The binder covers a largely helical, hydrophobic surface, edged with charged residues and loops, on a cyclic nucleotide-binding protein from Thermotogales. All structures and binding outcomes here come from computation, not measurement.

Target sequence: METLEFEDGYKIIENGKQEPYVYIIKSGKVKVSLGTYEALLSEELPDVFGLEALIDEPYTETCIAVGNVKVIRCEKSEFKDIYVKTEVGKEALKSFMRRTAKALGWI

Starting binder: RLFFRFSFSNEKIEKALALIIIYAKLIISSTDSPDFLREIEDLFGEIERNGKITKEDFERLVSIVDRYFEWEEEEEEEEEQ

Computed backbone of the complex, before any changes:
Amino acid sequence: METLEFEDGYKIIENGKQEPYVYIIKSGKVKVSLGTYEALLSEELPDVFGLEALIDEPYTETCIAVGNVKVIRCEKSEFKDIYVKTEVGKEALKSFMRRTAKALGWI
Amino acid sequence: RLFFRFSFSNEKIEKALALIIIYAKLIISSTDSPDFLREIEDLFGEIERNGKITKEDFERLVSIVDRYFEWEEEEEEEEEQ
């Protein structure tokens, strides 16, 4: 796994691309797009994106840096073995479920 | 597999919901928790049979995940004693 930094506007992952990486936000904010729905993720929880990699599917979200962003980039196996059962993994699941429900108009 | 049997009206949203279910299953299947895996599998079966994911299915998943986290916290407290 690797710590990376991005400048404002950098597209970290793109809908339809298939890559083996899951990202944990360490500082800054990330704009997530799913169709016409948008959400803003941050380090407070911390938020995670790119979870589709865990099941070898293309990303369904486009994630763009808002301001300066620092992330940890994990390969799918590293995230599964290290983070899934931790507070990071628990909060990632809750965050992903919440933004999916908002995109569907259920909350 | 369950993904190949879903009927998708919005591919991005349906894939996101399927990911949520699989992620929850990964957490639960990595423990000795006896019933949460069965609850997740039952939920998958209903979704597959119905050909769609409903708000009620999502709320059921949330309930399973919340109870799993509560159960896991209780086990940690017992091990400390």

The 81-residue binder meets the target mainly through its first and third helices. Every substitution is in the binder, and each mutant is compared with the template, the best design so far.

## Position 72

What does Glu72Gly do? Predicted affinity falls. Glu72, in the third helix, forms a salt bridge with target Lys90, and the mutant cannot be placed reliably. Glycine removes the charge and may also loosen the helix.

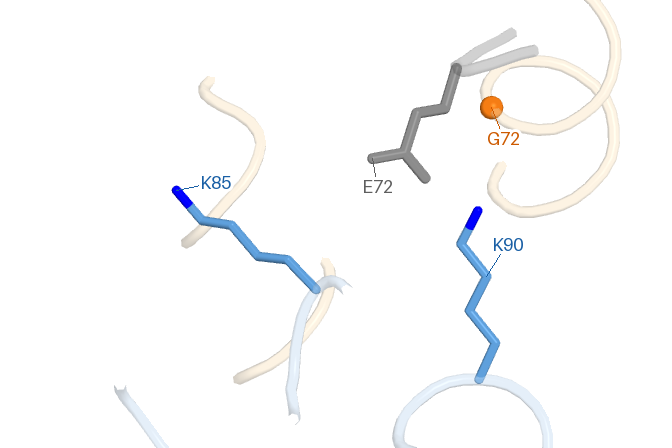
Glu72Gly near target Lys85 and Lys90, with the old side chain gray, the new one orange and target residues blue. Only one of the repeated predictions is pictured each time, with dashes for its possible hydrogen bonds; the text follows the consensus of the predictions, so the two can differ.

## Position 20

How does Ile20Phe fare? It is predicted to bind worse. Ile20, in the first helix, rests against target Phe96, Met97 and Thr100. The mutant's placement is uncertain, but a ring may be too bulky here.

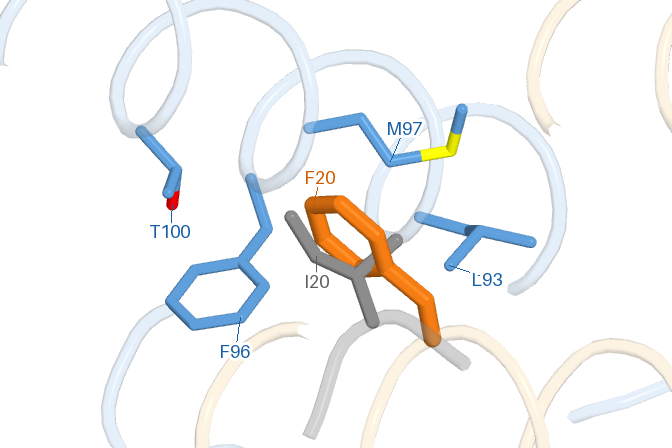
Ile20Phe beside target Leu93, Phe96, Met97 and Thr100.

## Along the third helix

What follows from Phe58Tyr + Val65Glu + Phe69Met + Glu72Asp? Predicted binding is reduced. Tyr58 keeps target Met97, Ala101 and Trp106 as partners, but Glu65 puts a charge against target Leu93. Met69 loses target Lys94, and the shorter Asp72 loses the salt bridge. Binder Ser30's hydrogen bond also disappears, so several causes are plausible.

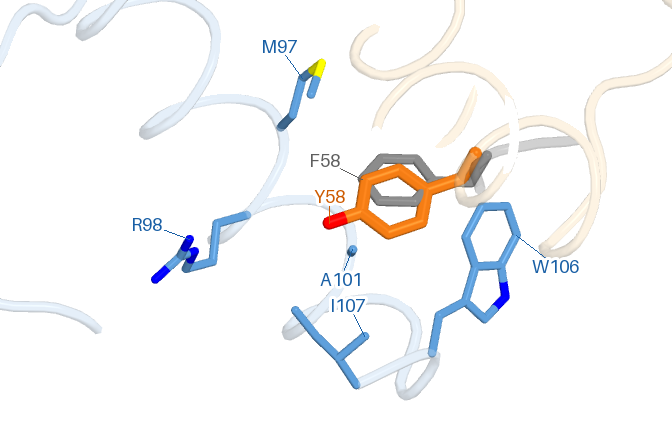
Phe58Tyr beside target Met97, Ala101 and Trp106.

## Two tyrosines and two outlying positions

Does Glu11Pro + Tyr23Phe + Ser29Glu + Tyr68Phe matter? Predicted binding is essentially unchanged. Only position 23 steadily touches the target. Phenylalanine gives up tyrosine's hydrogen bond to the target Gly89 backbone but adds packing with Phe79, Gly89 and Ala92, perhaps in compensation. Binder Lys55 loses its hydrogen bond to target Trp106.

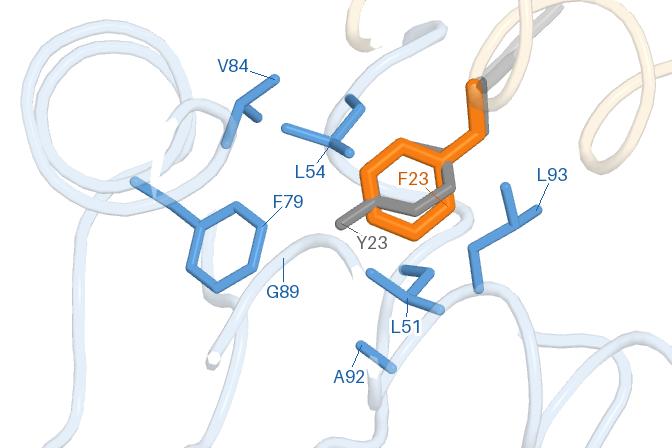
Tyr23Phe among target Leu51, Leu54, Phe79, Val84, Gly89, Ala92 and Leu93.

## Positions 23, 27 and 58

What about Tyr23Phe + Ile27Arg + Phe58Tyr? The calculation strongly disfavors it and yields no dependable complex. Ile27 normally touches target Val84 and Leu93. Arginine may fit poorly there in this template, though its effect cannot be separated from the two ring changes.

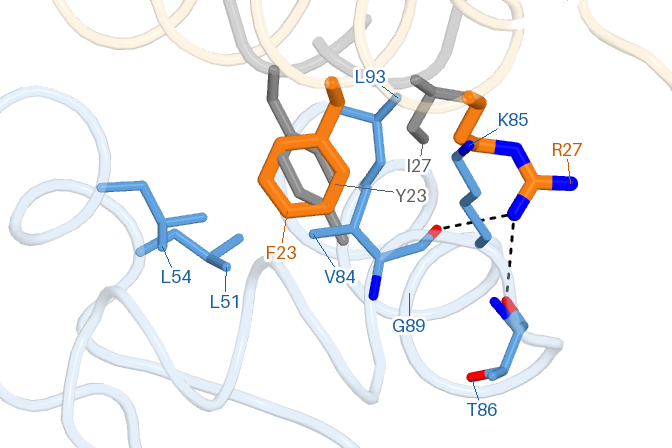
Tyr23Phe and Ile27Arg near target Leu51, Val84, Gly89 and Leu93.

## Positions 17, 26 and 62

How does Leu17Pro + Leu26Val + Val62Thr compare? It is predicted to weaken binding, and its position on the target is unresolved. In the template, Leu17 meets target Thr100, Leu104 and Trp106, Leu26 meets Lys80, and Val62 meets Met97. Proline, which disrupts helices, is one likely culprit.

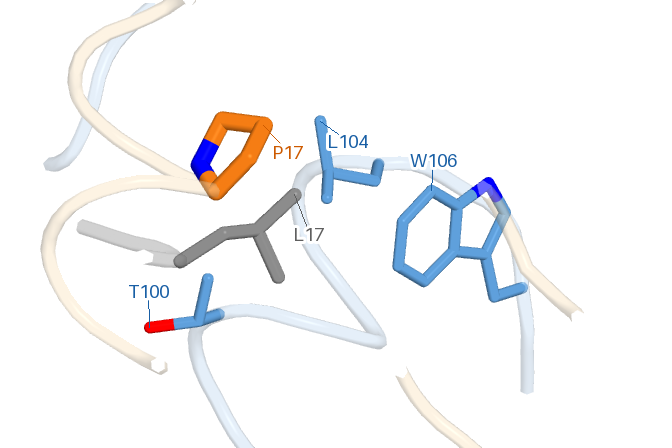
Leu17Pro beside target Thr100, Leu104 and Trp106.

## Positions 13, 24, 27 and 58

What is the effect of Ile13Gln + Ala24Glu + Ile27Met + Phe58Arg? Predicted affinity falls sharply, leaving no trustworthy arrangement. Ile13 touches target Leu104, Ala24 grazes Leu93, and Phe58 lies against Met97, Ala101 and Trp106. Making all three polar or charged probably suits these nonpolar partners poorly.

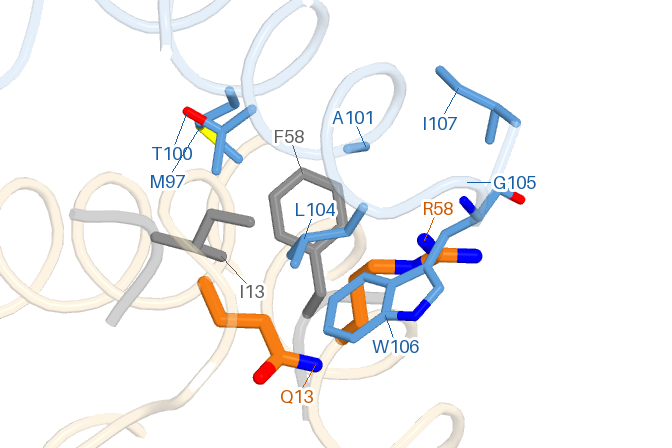
Phe58Arg and Ile13Gln, laid onto the template's pose, near target Met97, Ala101, Leu104 and Trp106.

## Three rings and a threonine

What happens with Leu19His + Ala24Thr + Leu26Tyr + Val62Phe? It is predicted to bind worse. The binder shifts, and position 19 leaves target Leu51, Glu52 and Ile55 to hydrogen-bond with Thr60 and Thr100. Tyr26 and Phe62 find new packing, but binder Leu17 loses target Trp106 and binder Tyr23 loses target Val84. The gains apparently fail to repay the displacement.

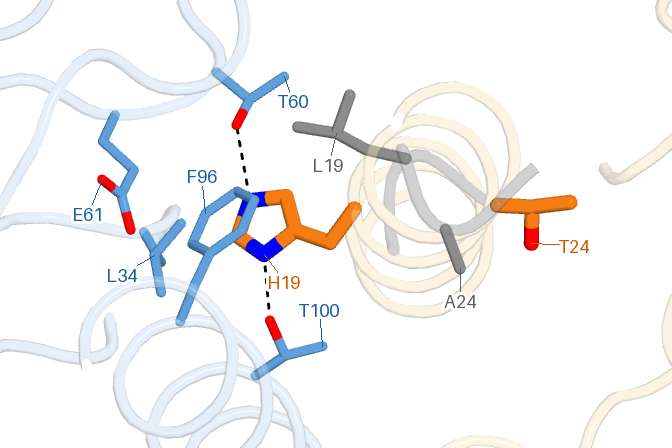
Leu19His and Ala24Thr, with the old binder laid onto the new pose, near target Leu34, Thr60, Phe96 and Thr100.

## Position 30

Which way does Ser30Ala move the prediction? Predicted binding is reduced. Ser30 touches target Lys85 and hydrogen-bonds to it through the backbone. Alanine retains that backbone, and the mutant's placement is unclear, so the contacts do not explain the loss.

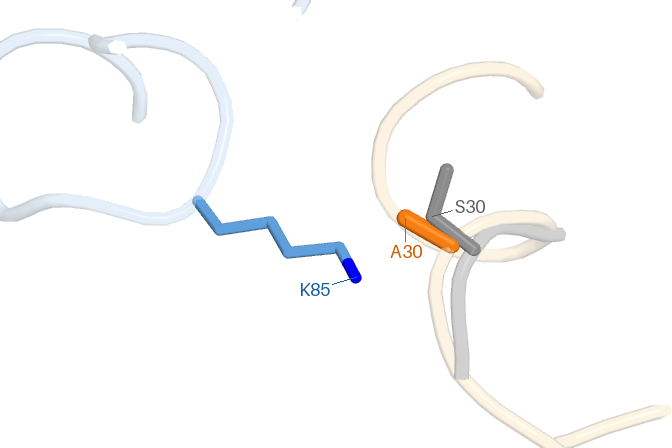
Ser30Ala beside target Lys85.

## Around target Met97

How does Ile20Arg + Phe58Val + Leu61His fare? Predicted binding is far worse, with no settled complex. All three original side chains touch target Met97. Adding a charge and a polar ring while shrinking Phe58 probably dismantles this hydrophobic cluster.

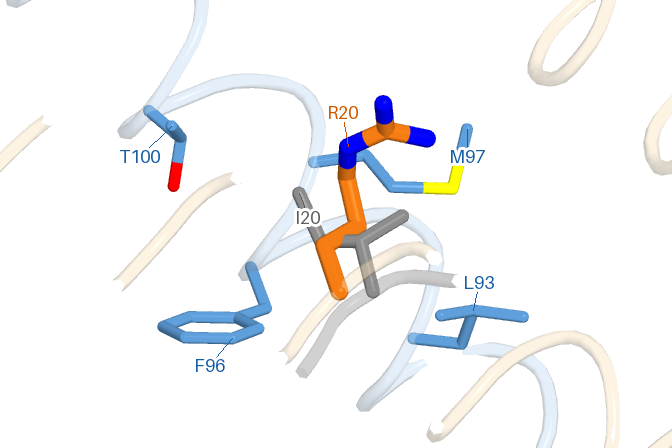
Ile20Arg beside target Leu93, Phe96, Met97 and Thr100.

## Position 24

What does Ala24His do? It is strongly disfavored by the calculation, which cannot place it convincingly. Ala24 only brushes target Leu93, yet this single substitution is enough. The likely reason is that the gap has little room for a ring.

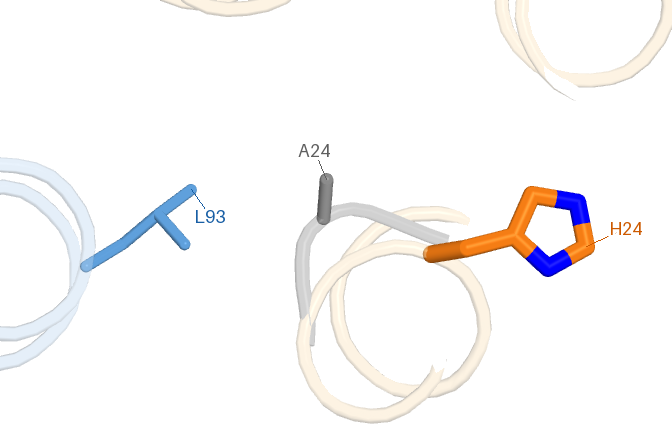
Ala24His beside target Leu93.

## Positions 24, 61, 69 and 72

And Ala24Lys + Leu61Glu + Phe69Thr + Glu72Gln? Predicted affinity drops steeply, and no reliable structure emerges. Charges replace nonpolar groups near target Leu93 and Met97, while the ring against target Lys90 and Lys94 is removed, along with the salt bridge. Any of these could contribute.

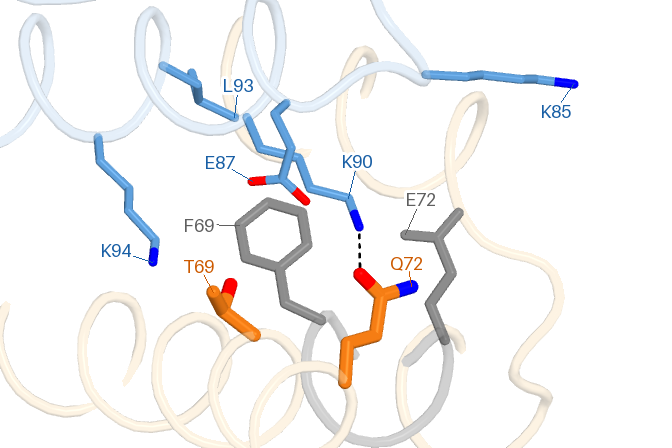
Phe69Thr and Glu72Gln near target Lys90, Leu93 and Lys94.

## Positions 3, 19, 20 and 26

What comes of Phe3Leu + Leu19Phe + Ile20Phe + Leu26Asp? It is predicted to weaken binding, with its placement in doubt. Phe3, in a loop, has no lasting target contact, whereas Leu19 and Ile20 both meet target Phe96. Two rings may crowd that residue, and Ile20Phe is already disfavored alone.

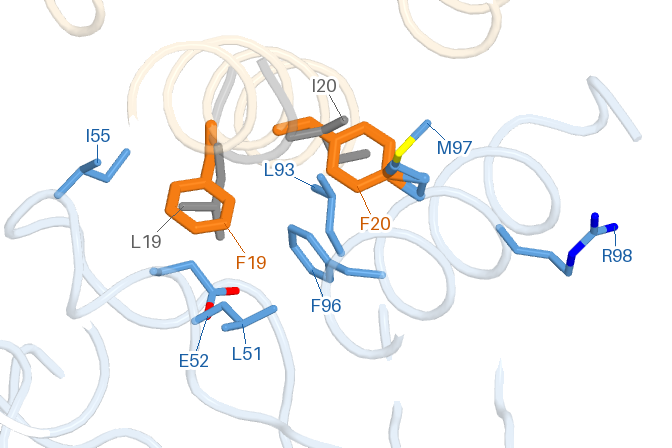
Leu19Phe and Ile20Phe near target Leu51, Ile55, Phe96 and Met97.

## Position 16

How does Ala16Arg compare? It is predicted to bind better and becomes the template. Alanine touches only target Phe96. Arginine also reaches Leu34, forms salt bridges with Glu52 and Glu61, and hydrogen-bonds to Thr60 and Thr100. Filling this acidic, polar pocket apparently outweighs the nearby positive charge of target Arg99 and some lost packing by binder Lys12 and Leu17.

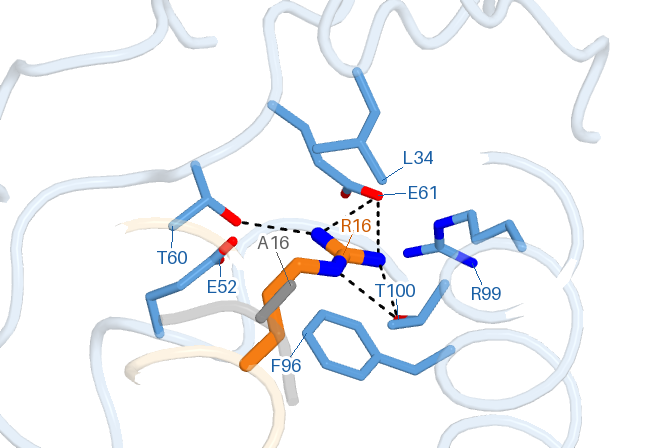
Ala16Arg among target Leu34, Glu52, Thr60, Glu61, Phe96, Arg99 and Thr100.

## Positions 19, 23 and 27

What does Leu19Arg + Tyr23Ile + Ile27Lys bring? Predicted binding is greatly reduced, and the complex is poorly defined. Leu19 lies against target Leu51, Glu52, Ile55 and Phe96, so arginine enters mostly nonpolar surroundings, possibly competing with binder Arg16 for Glu52. The other two substitutions could share the responsibility.

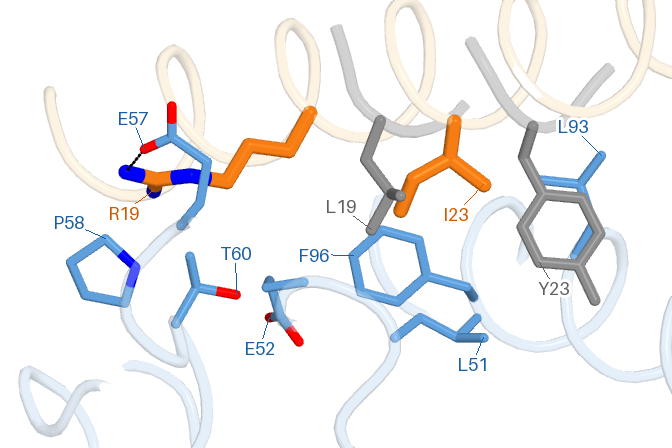
Tyr23Ile and Leu19Arg near target Leu51, Glu52, Leu93 and Phe96.

## Positions 23, 30, 53 and 72

What is predicted for Tyr23Leu + Ser30Ala + Ile53Phe + Glu72Lys? Predicted affinity rises, and all four are carried forward. Leu23 keeps only target Leu51 and Leu93, Ala30 and the loop residue Phe53 merely skim target Lys85 and Trp106, and Lys72 loses the salt bridge. Binder Ile27 trades target Lys90 for Leu93. These thinner contacts do not explain the gain, but Ser30 and Glu72 are evidently dispensable in this setting.

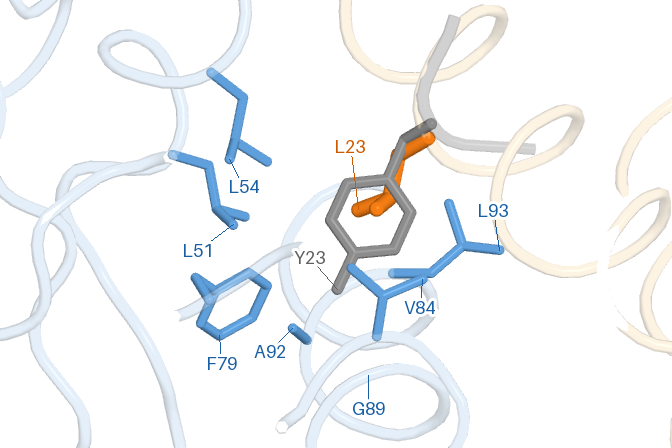
Tyr23Leu among target Leu51, Leu54, Phe79, Val84 and Leu93.

## Position 69

How does Phe69Gln fare? The calculation disfavors it. Glutamine exchanges packing against target Lys90 for a hydrogen bond to Lys94, and binder Val65 loses target Met97. A ring along lysine's nonpolar stem seems worth more than a probably exposed hydrogen bond.

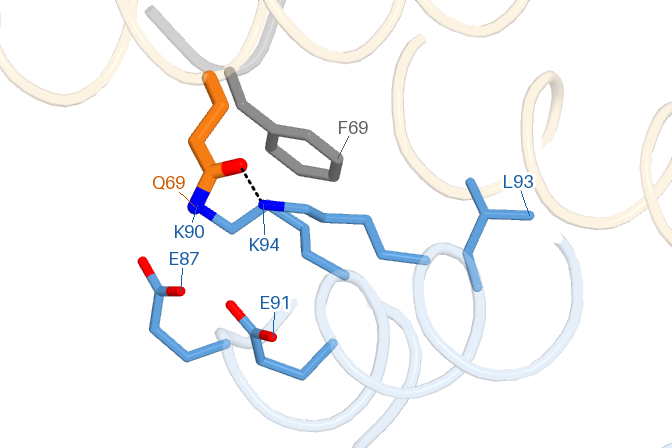
Phe69Gln near target Lys90, Leu93 and Lys94.

## Positions 13, 23 and 27

What does Ile13Val + Leu23Phe + Ile27Arg do? It is predicted to strengthen binding and becomes the template. Val13 adds target Leu34 and Ala103 to Leu104. Phe23 meets target Leu51, Ile55 and Phe96, with a backbone hydrogen bond to Tyr83. Arg27 exchanges purely hydrophobic contacts for packing plus hydrogen bonds to the backbone of target Tyr83, Val84 and Thr86. No substitution is isolated, and Phe23 with Arg27 also appears in a strongly disfavored earlier mutant, so the surrounding sequence probably matters.

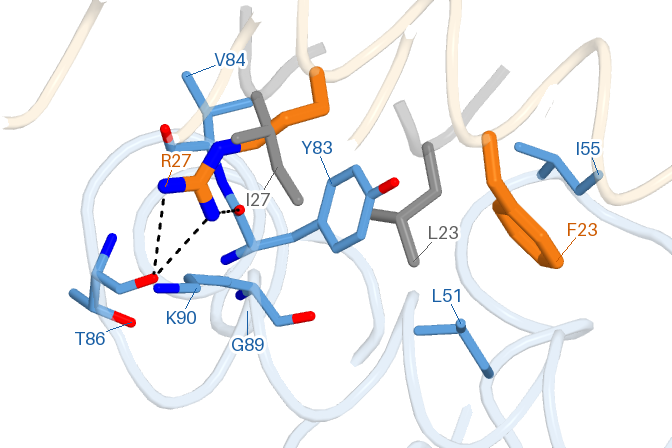
Ile27Arg and Leu23Phe near target Leu51, Ile55, Tyr83, Val84, Thr86 and Lys90.

## Position 17

Does Leu17Ile make a difference? Predicted affinity falls, so the template stays. Leucine contacts target Thr100, Leu104 and Trp106, while isoleucine only grazes Thr100. Branching closer to the backbone seems to cost reach, and new packing between binder Phe53 and target Trp106 does not make up for it.

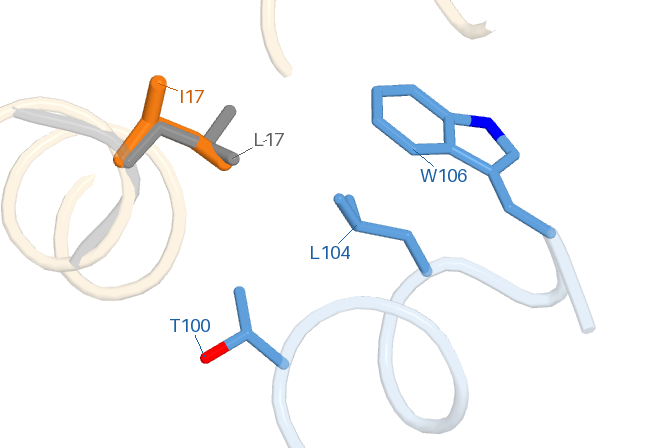
Leu17Ile beside target Thr100, Leu104 and Trp106.

## The resulting design

The best design carries Ile13Val + Ala16Arg + Tyr23Phe + Ile27Arg + Ser30Ala + Ile53Phe + Glu72Lys. It is predicted to bind far better than the starting binder, with a confidently modelled interface.

Final binder: RLFFRFSFSNEKVEKRLALIIIFAKLRISATDSPDFLREIEDLFGEIERNGKFTKEDFERLVSIVDRYFEWKEEEEEEEEQ

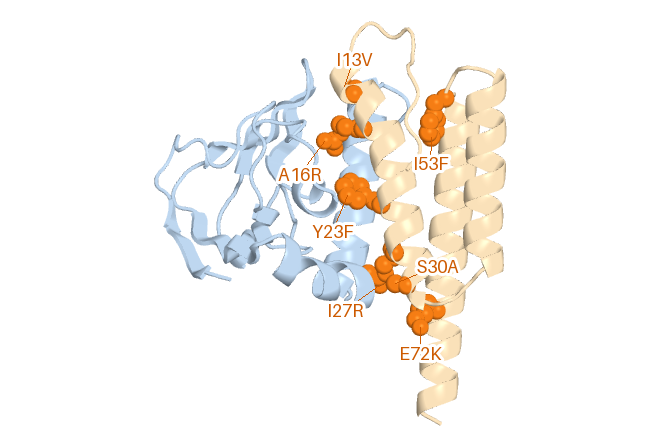
The final complex, with the target pale blue, the binder pale orange and side chains that differ from the start as orange spheres.

## What the target wants

The predictions favor a hydrophobic center. Binder Leu17, Leu19, Ile20 and Phe23 cover target Leu51, Ile55, Phe96, Thr100 and Leu104. Binder Phe58, Leu61, Val62 and Val65 surround target Met97, and Phe69 lies along target Lys90 and Leu93.

They also favor long, positive side chains where polar partners are within reach. Arg16, in the pocket formed by target Glu52, Thr60 and Glu61, is the only gain traced to one substitution. Arg27 suits the target backbone around Val84, but only conditionally.

The calculations argue against enlarging Ala24, a ring at position 20, isoleucine at 17 and glutamine at 69. Combinations that put charges into the hydrophobic center, or proline at 17, are disfavored too. The preferences at positions 30 and 72 appear to depend on the rest of the binder.